# Nanobody designs against a virion structural protein of Salacisavirus pssm2

Target, the virion structural protein or possibly one domain of it: MQAVFTTNITIYTGTDFAQTFVLEDTQSNSVMNLNDYTGCAQLKRFESSTKTADFAISFASDRNTGRLSIEMLESVTSTLKPGKYFYDLLLNSPNGTTTRVVEGVALVKKSVTRL

Starting nanobody, numbered sequentially along the chain: QVQLVESGGGLVQAGGSLRLSCAASESIRRFYAMGWFRQAPGPEREFVATIWSILGNTYYRNSVKGRFTISRDNAKNTVYLQMNNMKPEDTAVYYCAALGGYLGDGPEYYDYWGQGTQVTVSS

None of these binders was made or assayed; all structures and effects on binding are computed predictions.

## Design 1: W52R and S53L

These CDR2 mutations were predicted to improve binding. Nanobody W52 had rested on target strand residues A56, I57 and S58. R52 kept only the S58 contact but added a salt bridge to target E71, suggesting that a long, positive side chain suited this spot. Neither serine nor leucine at 53 made a steady contact. Nanobody Y102 gained packing against target D54, while nanobody Y59 lost its S58 hydrogen bond and A60 packing. This design became the parent sequence.

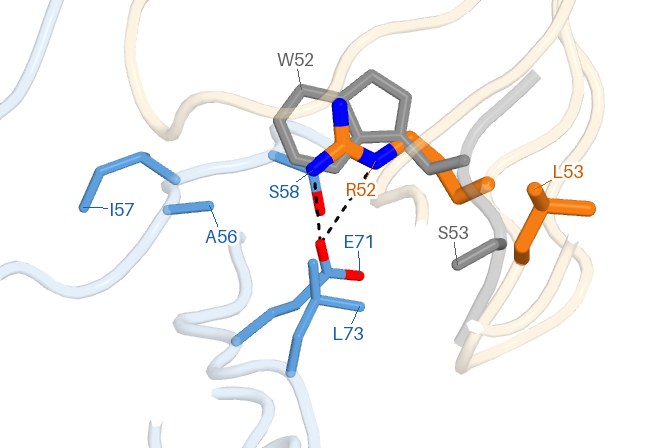
W52R and S53L beside target A56, I57, S58, E71 and L73, with old side chains gray, new ones orange and target residues blue. Each close-up shows one of several predicted models, with close polar atoms joined by dashes; the description keeps to bonds found in a majority of the models.

## Design 2: R52N and I54W

The predicted effect was strongly negative, and no reliable binding pose emerged. In the parent sequence, R52 paired with target E71, and its CDR2 neighbor I54 lay against target D16, E71 and L73. Asparagine is too short and uncharged to replace that salt bridge, and tryptophan may have crowded the space isoleucine filled. Both mutations were discarded.

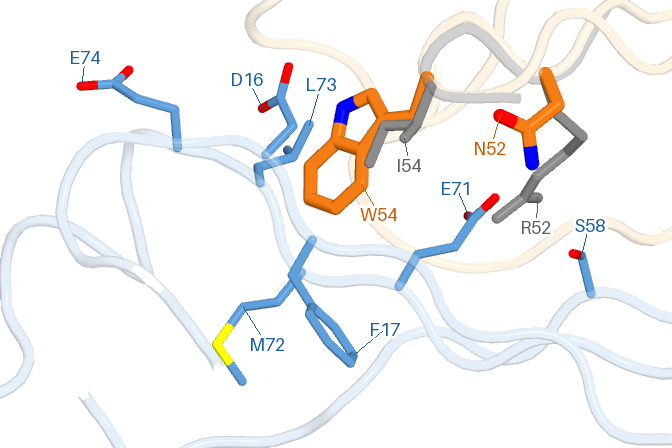
I54W and R52N, overlaid on the parent pose, near target D16, S58, E71 and L73.

## Design 3: R30L and Y32I

This CDR1 pair was predicted to impair binding severely, leaving the nanobody's placement uncertain. R30 had only grazed target L73, whereas Y32 had packed against target A56, E71, M72 and L73 and hydrogen-bonded to the L73 backbone. Isoleucine offers neither the ring nor the hydroxyl, making Y32I the likelier cause. The parent sequence was retained.

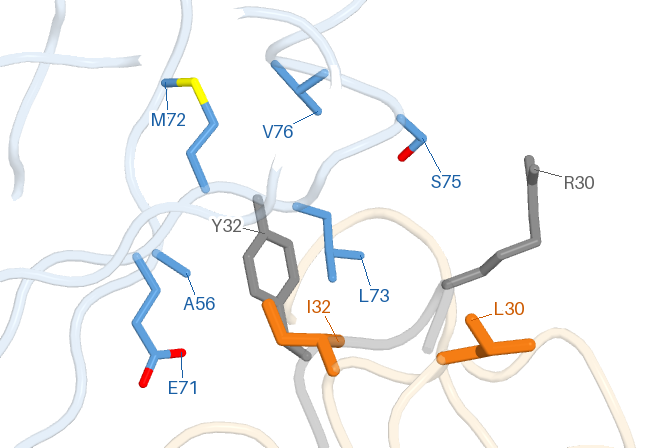
Y32I and R30L near target A56, E71, M72 and L73.

## Design 4: F31L and G100D

Together these were expected to hurt considerably. Position 31 in CDR1 brushed target L73 with either side chain, while position 100 in CDR3 lost its faint L73 contact. Nanobody R29 lost a salt bridge to target D16, and nanobody Y59 lost its hydrogen bond to the target F59 backbone. New contacts from nanobody D105 to that backbone and from Y59 to target A60 apparently did not compensate. The mutations may have reshaped the loops, and neither was kept.

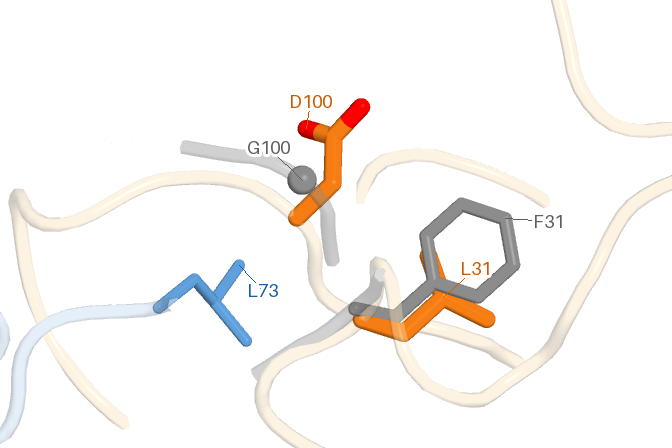
F31L and G100D beside target L73.

## Design 5: F31V and Y32K

These adjacent CDR1 mutations were predicted to be highly deleterious, and the complex could not be modelled with confidence. F31 had been marginal to the interface, but Y32 had covered the target patch of A56, E71, M72 and L73. Although lysine could in principle pair with E71, its flexible, charged chain was probably a poor substitute for a flat ring. The design was dropped.

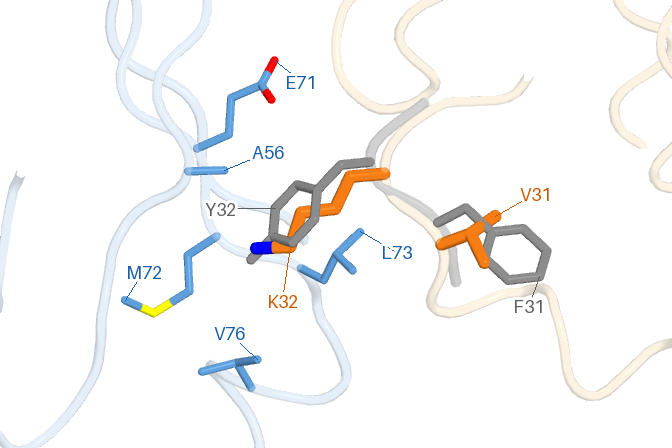
Y32K and F31V, superimposed on the parent pose, near target A56, E71, M72 and L73.

## Design 6: L53R and G100A

The pair was predicted to stabilize the complex. Where L53 had made no steady contact, R53 formed a salt bridge with target loop residue D16. A100, like glycine, only skimmed target L73. Nanobody R29 also gained a salt bridge to E74 in a target helix, and nanobody Y59 regained packing on target A60. Added charge pairing was one possible explanation, but the two mutations' effects could not be separated. This became the parent sequence.

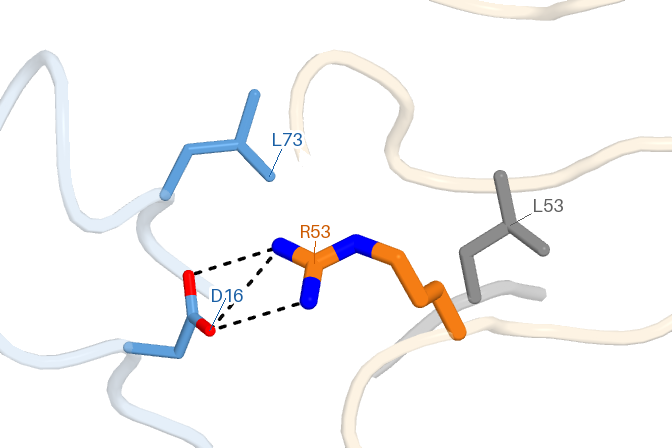
L53R beside target D16 and L73.

## Design 7: R30S and R53L

The predicted effect was essentially neutral. S30 grazed target L73 as arginine had. Restoring L53 removed the salt bridge to target D16, and nanobody R29 lost its bridge to target E74. Unless R30S offset the loss, these bridges contributed little, which cautioned against crediting them for design 6. The parent sequence was unchanged.

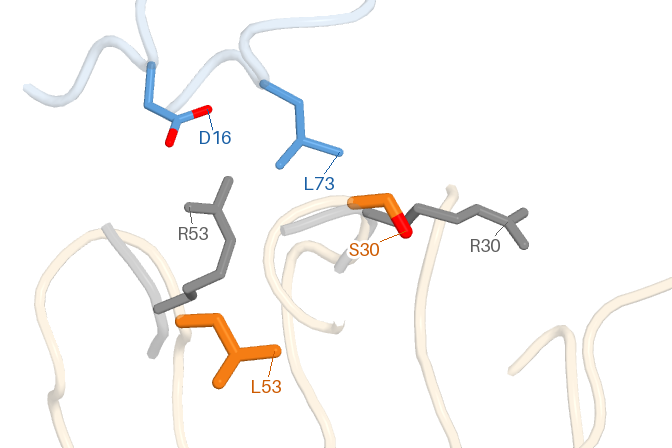
R53L and R30S near target D16 and L73.

## Design 8: R30M and R52K

These mutations were predicted to destabilize the complex substantially. M30 in CDR1 preserved the slight contact with target L73. K52 hydrogen-bonded to target S58 but lacked the S58 packing and E71 salt bridge of arginine. Positive charge alone thus seemed insufficient at 52, where arginine's reach and broad guanidinium group may have mattered. Neither mutation was carried forward.

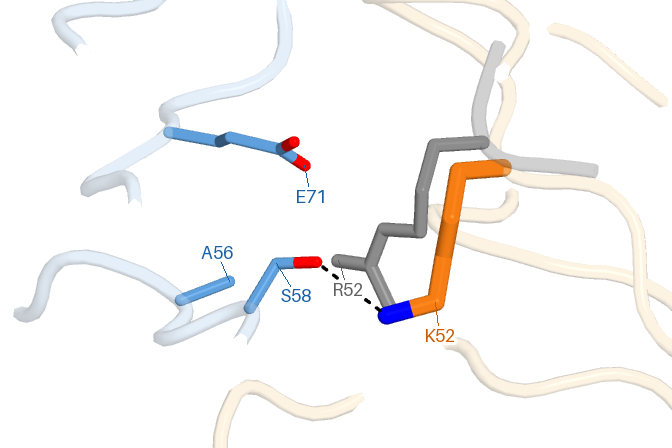
R52K among target A56, S58 and E71.

## Design 9: R53Y and A100G

This combination was expected to help. Y53 replaced the salt bridge to target D16 with a hydrogen bond and also packed against target L73, serving a polar and a nonpolar neighbor at once. The restored G100 made no steady contact, nanobody R29 lost its bridge to D16, and nanobody Y59 left target A60. The sequence differed from design 1 only at position 53, so tyrosine accounted for the predicted gain over that leucine version. It became the parent sequence.

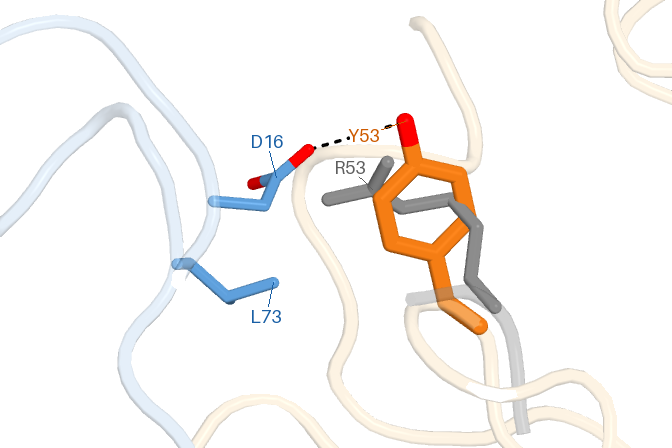
R53Y beside target D16 and L73.

## Design 10: R30S and D111Q

The predicted effect was negative. Position 30 still touched target L73 only lightly, and position 111 in CDR3 had no steady target contact as either aspartate or glutamine. The contacts did not explain the decline, and the mutations were set aside.

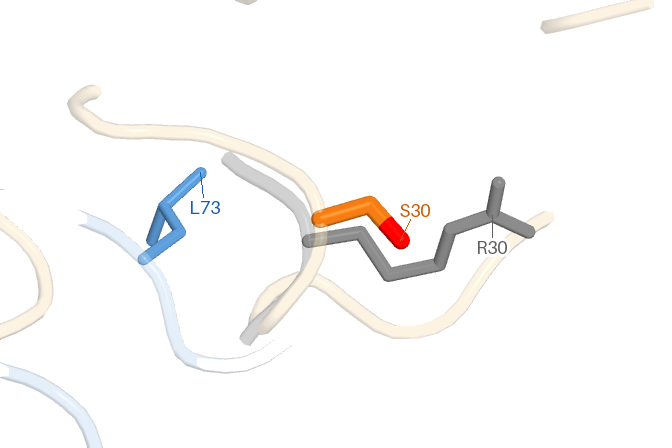
R30S next to target L73.

## Design 11: R30S and L103R

This pair was predicted to be roughly neutral. S30 again skimmed target L73, and neither leucine nor arginine at CDR3 position 103 engaged the target steadily. Nanobody R52, N57 and T58 gained hydrogen bonds to target I57, S58 and S61, respectively. Meanwhile, nanobody Y53 and Y102 lost theirs to target D16 and D54, and nanobody I54 left target F17. These shifts may have balanced out. The apparent tolerance of R30S pointed tentatively to D111Q as the liability in design 10. The parent sequence stood.

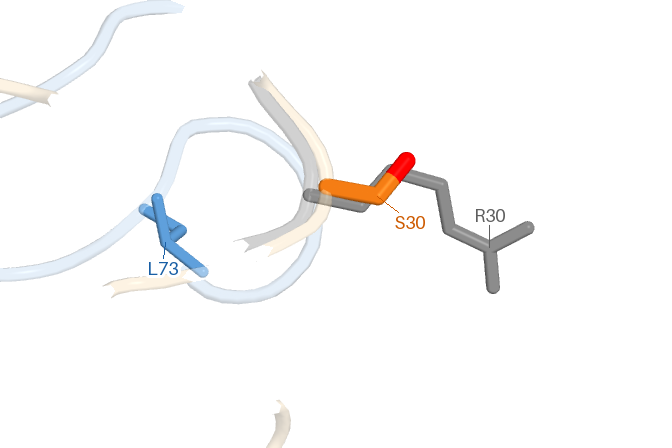
The R30S substitution and target L73.

## Design 12: Y32M and I54T

Binding was predicted to be badly impaired, with no dependable pose. Both original residues had contacted target E71 and L73, and I54 also lay against target D16 and F17. Methionine lacks the ring and hydroxyl of Y32, while threonine is smaller and more polar than isoleucine. Either change could have undermined the shared patch, and both were rejected.

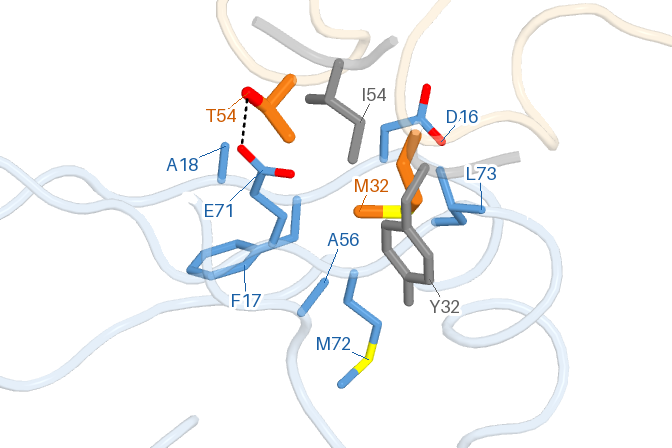
Y32M and I54T near target D16, F17, A56, E71, M72 and L73.

## Design 13: F31E and I54V

These mutations were expected to hurt greatly, and the binding mode was left unresolved. F31 had only brushed target L73, but glutamate would add negative charge near an acidic target surface and might disturb CDR1. Valine, one carbon smaller than I54, might fill the space by target D16, F17, E71 and L73 less well. The design was not pursued.

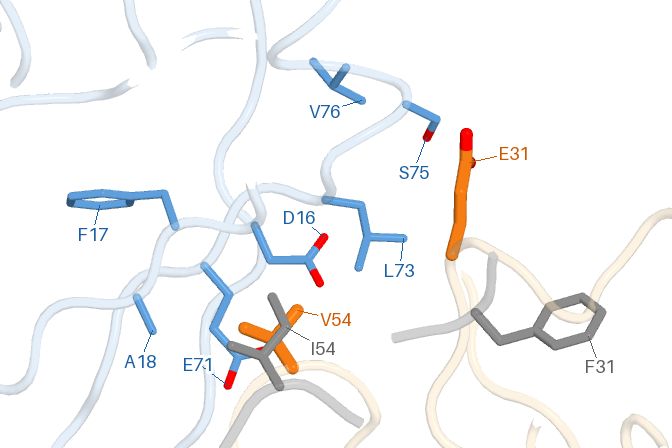
I54V and F31E near target D16, F17, E71 and L73.

## Design 14: Y53L and Y59L

Replacing these CDR2 tyrosines was predicted to be strongly deleterious. L53 made neither the hydrogen bond to target D16 nor the packing on L73. L59 still touched target S61 but lost both packing and a backbone hydrogen bond at target F59. Nanobody I54 also left target F17, although nanobody R29 regained its D16 salt bridge. Leucine apparently matched neither tyrosine's reach nor its polar tip, and the parent sequence was kept.

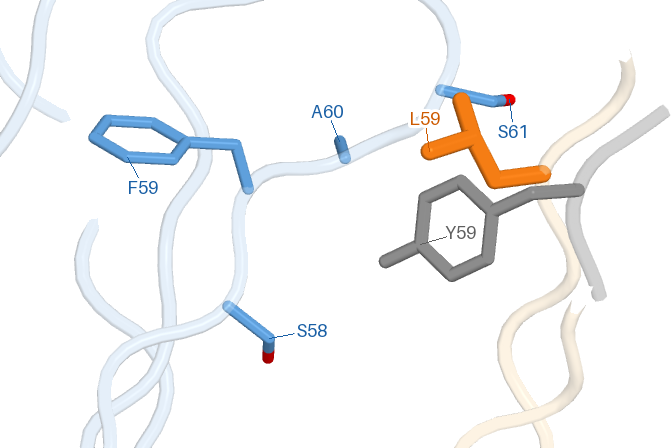
Y59L beside target S58, F59, A60 and S61.

## Design 15: R29S and Y53S

A large negative effect was predicted. In CDR1, R29 had lightly touched target L73 and E74, and serine retained only the former. S53 lost the contacts with target D16 and L73, suggesting that a hydroxyl was of little use without the ring to position it. Nanobody Y59 gained packing on target A60, but the design was discarded.

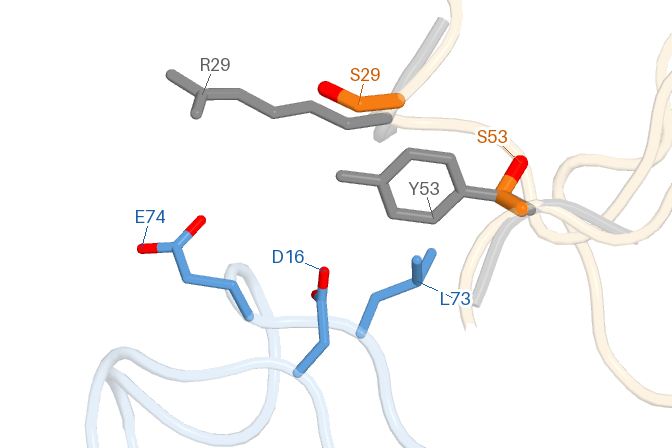
Y53S and R29S near target D16, L73 and E74.

## Design 16: Y32F and Y59F

The pair was predicted to destabilize the complex severely, and no trustworthy pose was obtained. Nanobody Y32 and Y59 had hydrogen-bonded to the backbone of target L73 and F59, respectively. Phenylalanine keeps the ring and removes only the hydroxyl, so at least one of these bonds was probably important. Both tyrosines were retained.

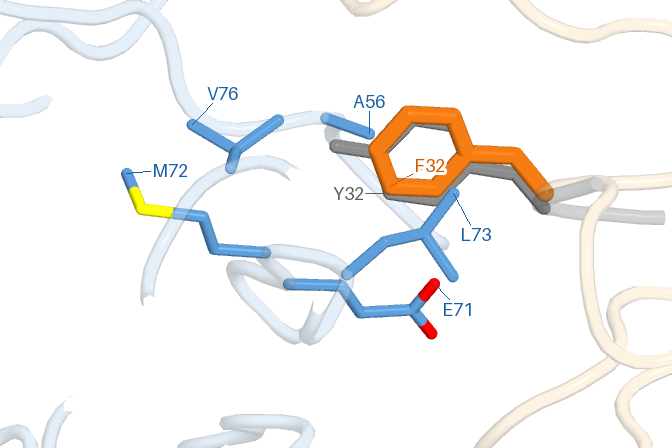
Y32F among target A56, E71, M72, L73 and V76.

## Design 17: R29K and L55F

These mutations were predicted to impair binding markedly. K29 still grazed target L73 but no longer E74. In CDR2, F55 lay against target strand residue A18 as leucine had, while neighboring I54 lost its contact with target F17. The larger ring may have displaced the loop, though such small contact changes did not fully explain the result. Neither mutation was adopted.

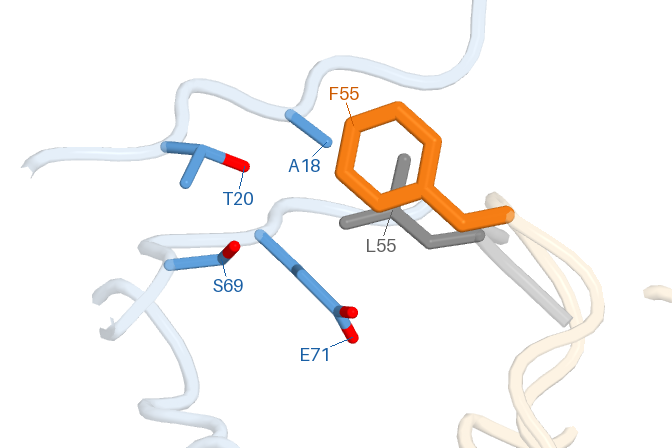
L55F near target A18, T20, S69 and E71.

## Design 18: F31V and Y53N

The predicted effect was strongly negative. V31 kept a marginal contact with target L73, but N53, probably too short, no longer engaged target D16 or L73 steadily. Nanobody I54 gained packing on target A18, whereas the more distant nanobody Y59 lost its hydrogen bond and packing at target F59, suggesting a wider shift. The parent sequence was retained.

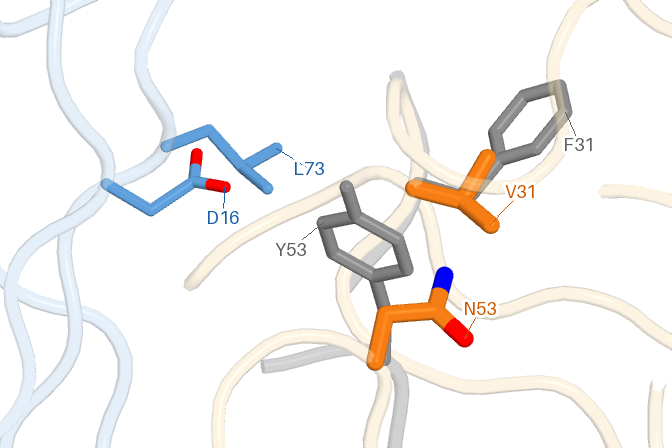
Y53N and F31V beside target D16 and L73.

## Final design and the target's preferences

Design 9 was the best overall. It differed from the start only by W52R and S53Y, had a confidently modelled interface, and was predicted to bind much better.

Final nanobody: QVQLVESGGGLVQAGGSLRLSCAASESIRRFYAMGWFRQAPGPEREFVATIRYILGNTYYRNSVKGRFTISRDNAKNTVYLQMNNMKPEDTAVYYCAALGGYLGDGPEYYDYWGQGTQVTVSS

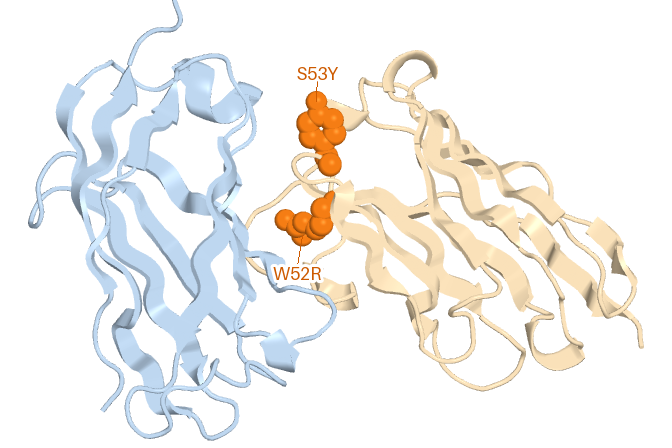
The whole final complex, with the target pale blue, the nanobody pale orange and the side chains that differ from the start as orange spheres.

The predictions favored tyrosines that combined ring packing with a hydrogen bond: nanobody Y32 at target A56 and E71–L73, Y53 between target D16 and L73, and Y59 at target F59. They also favored arginine at 52, paired with target E71, and aliphatic I54 and L55 against target D16–A18. Nanobody Y102, which was never varied, completed the interface at target D54 and A56.

Positions 30 and 103 appeared tolerant, and extra salt bridges to target D16 or E74 gave no consistent predicted benefit. The predictions argued against replacing the tyrosines at 32, 53 or 59, using lysine or asparagine at 52, resizing I54 or L55, or altering R29 or F31 despite their slight contacts. Because mutations were introduced in pairs, most of these single-position preferences remained inferences.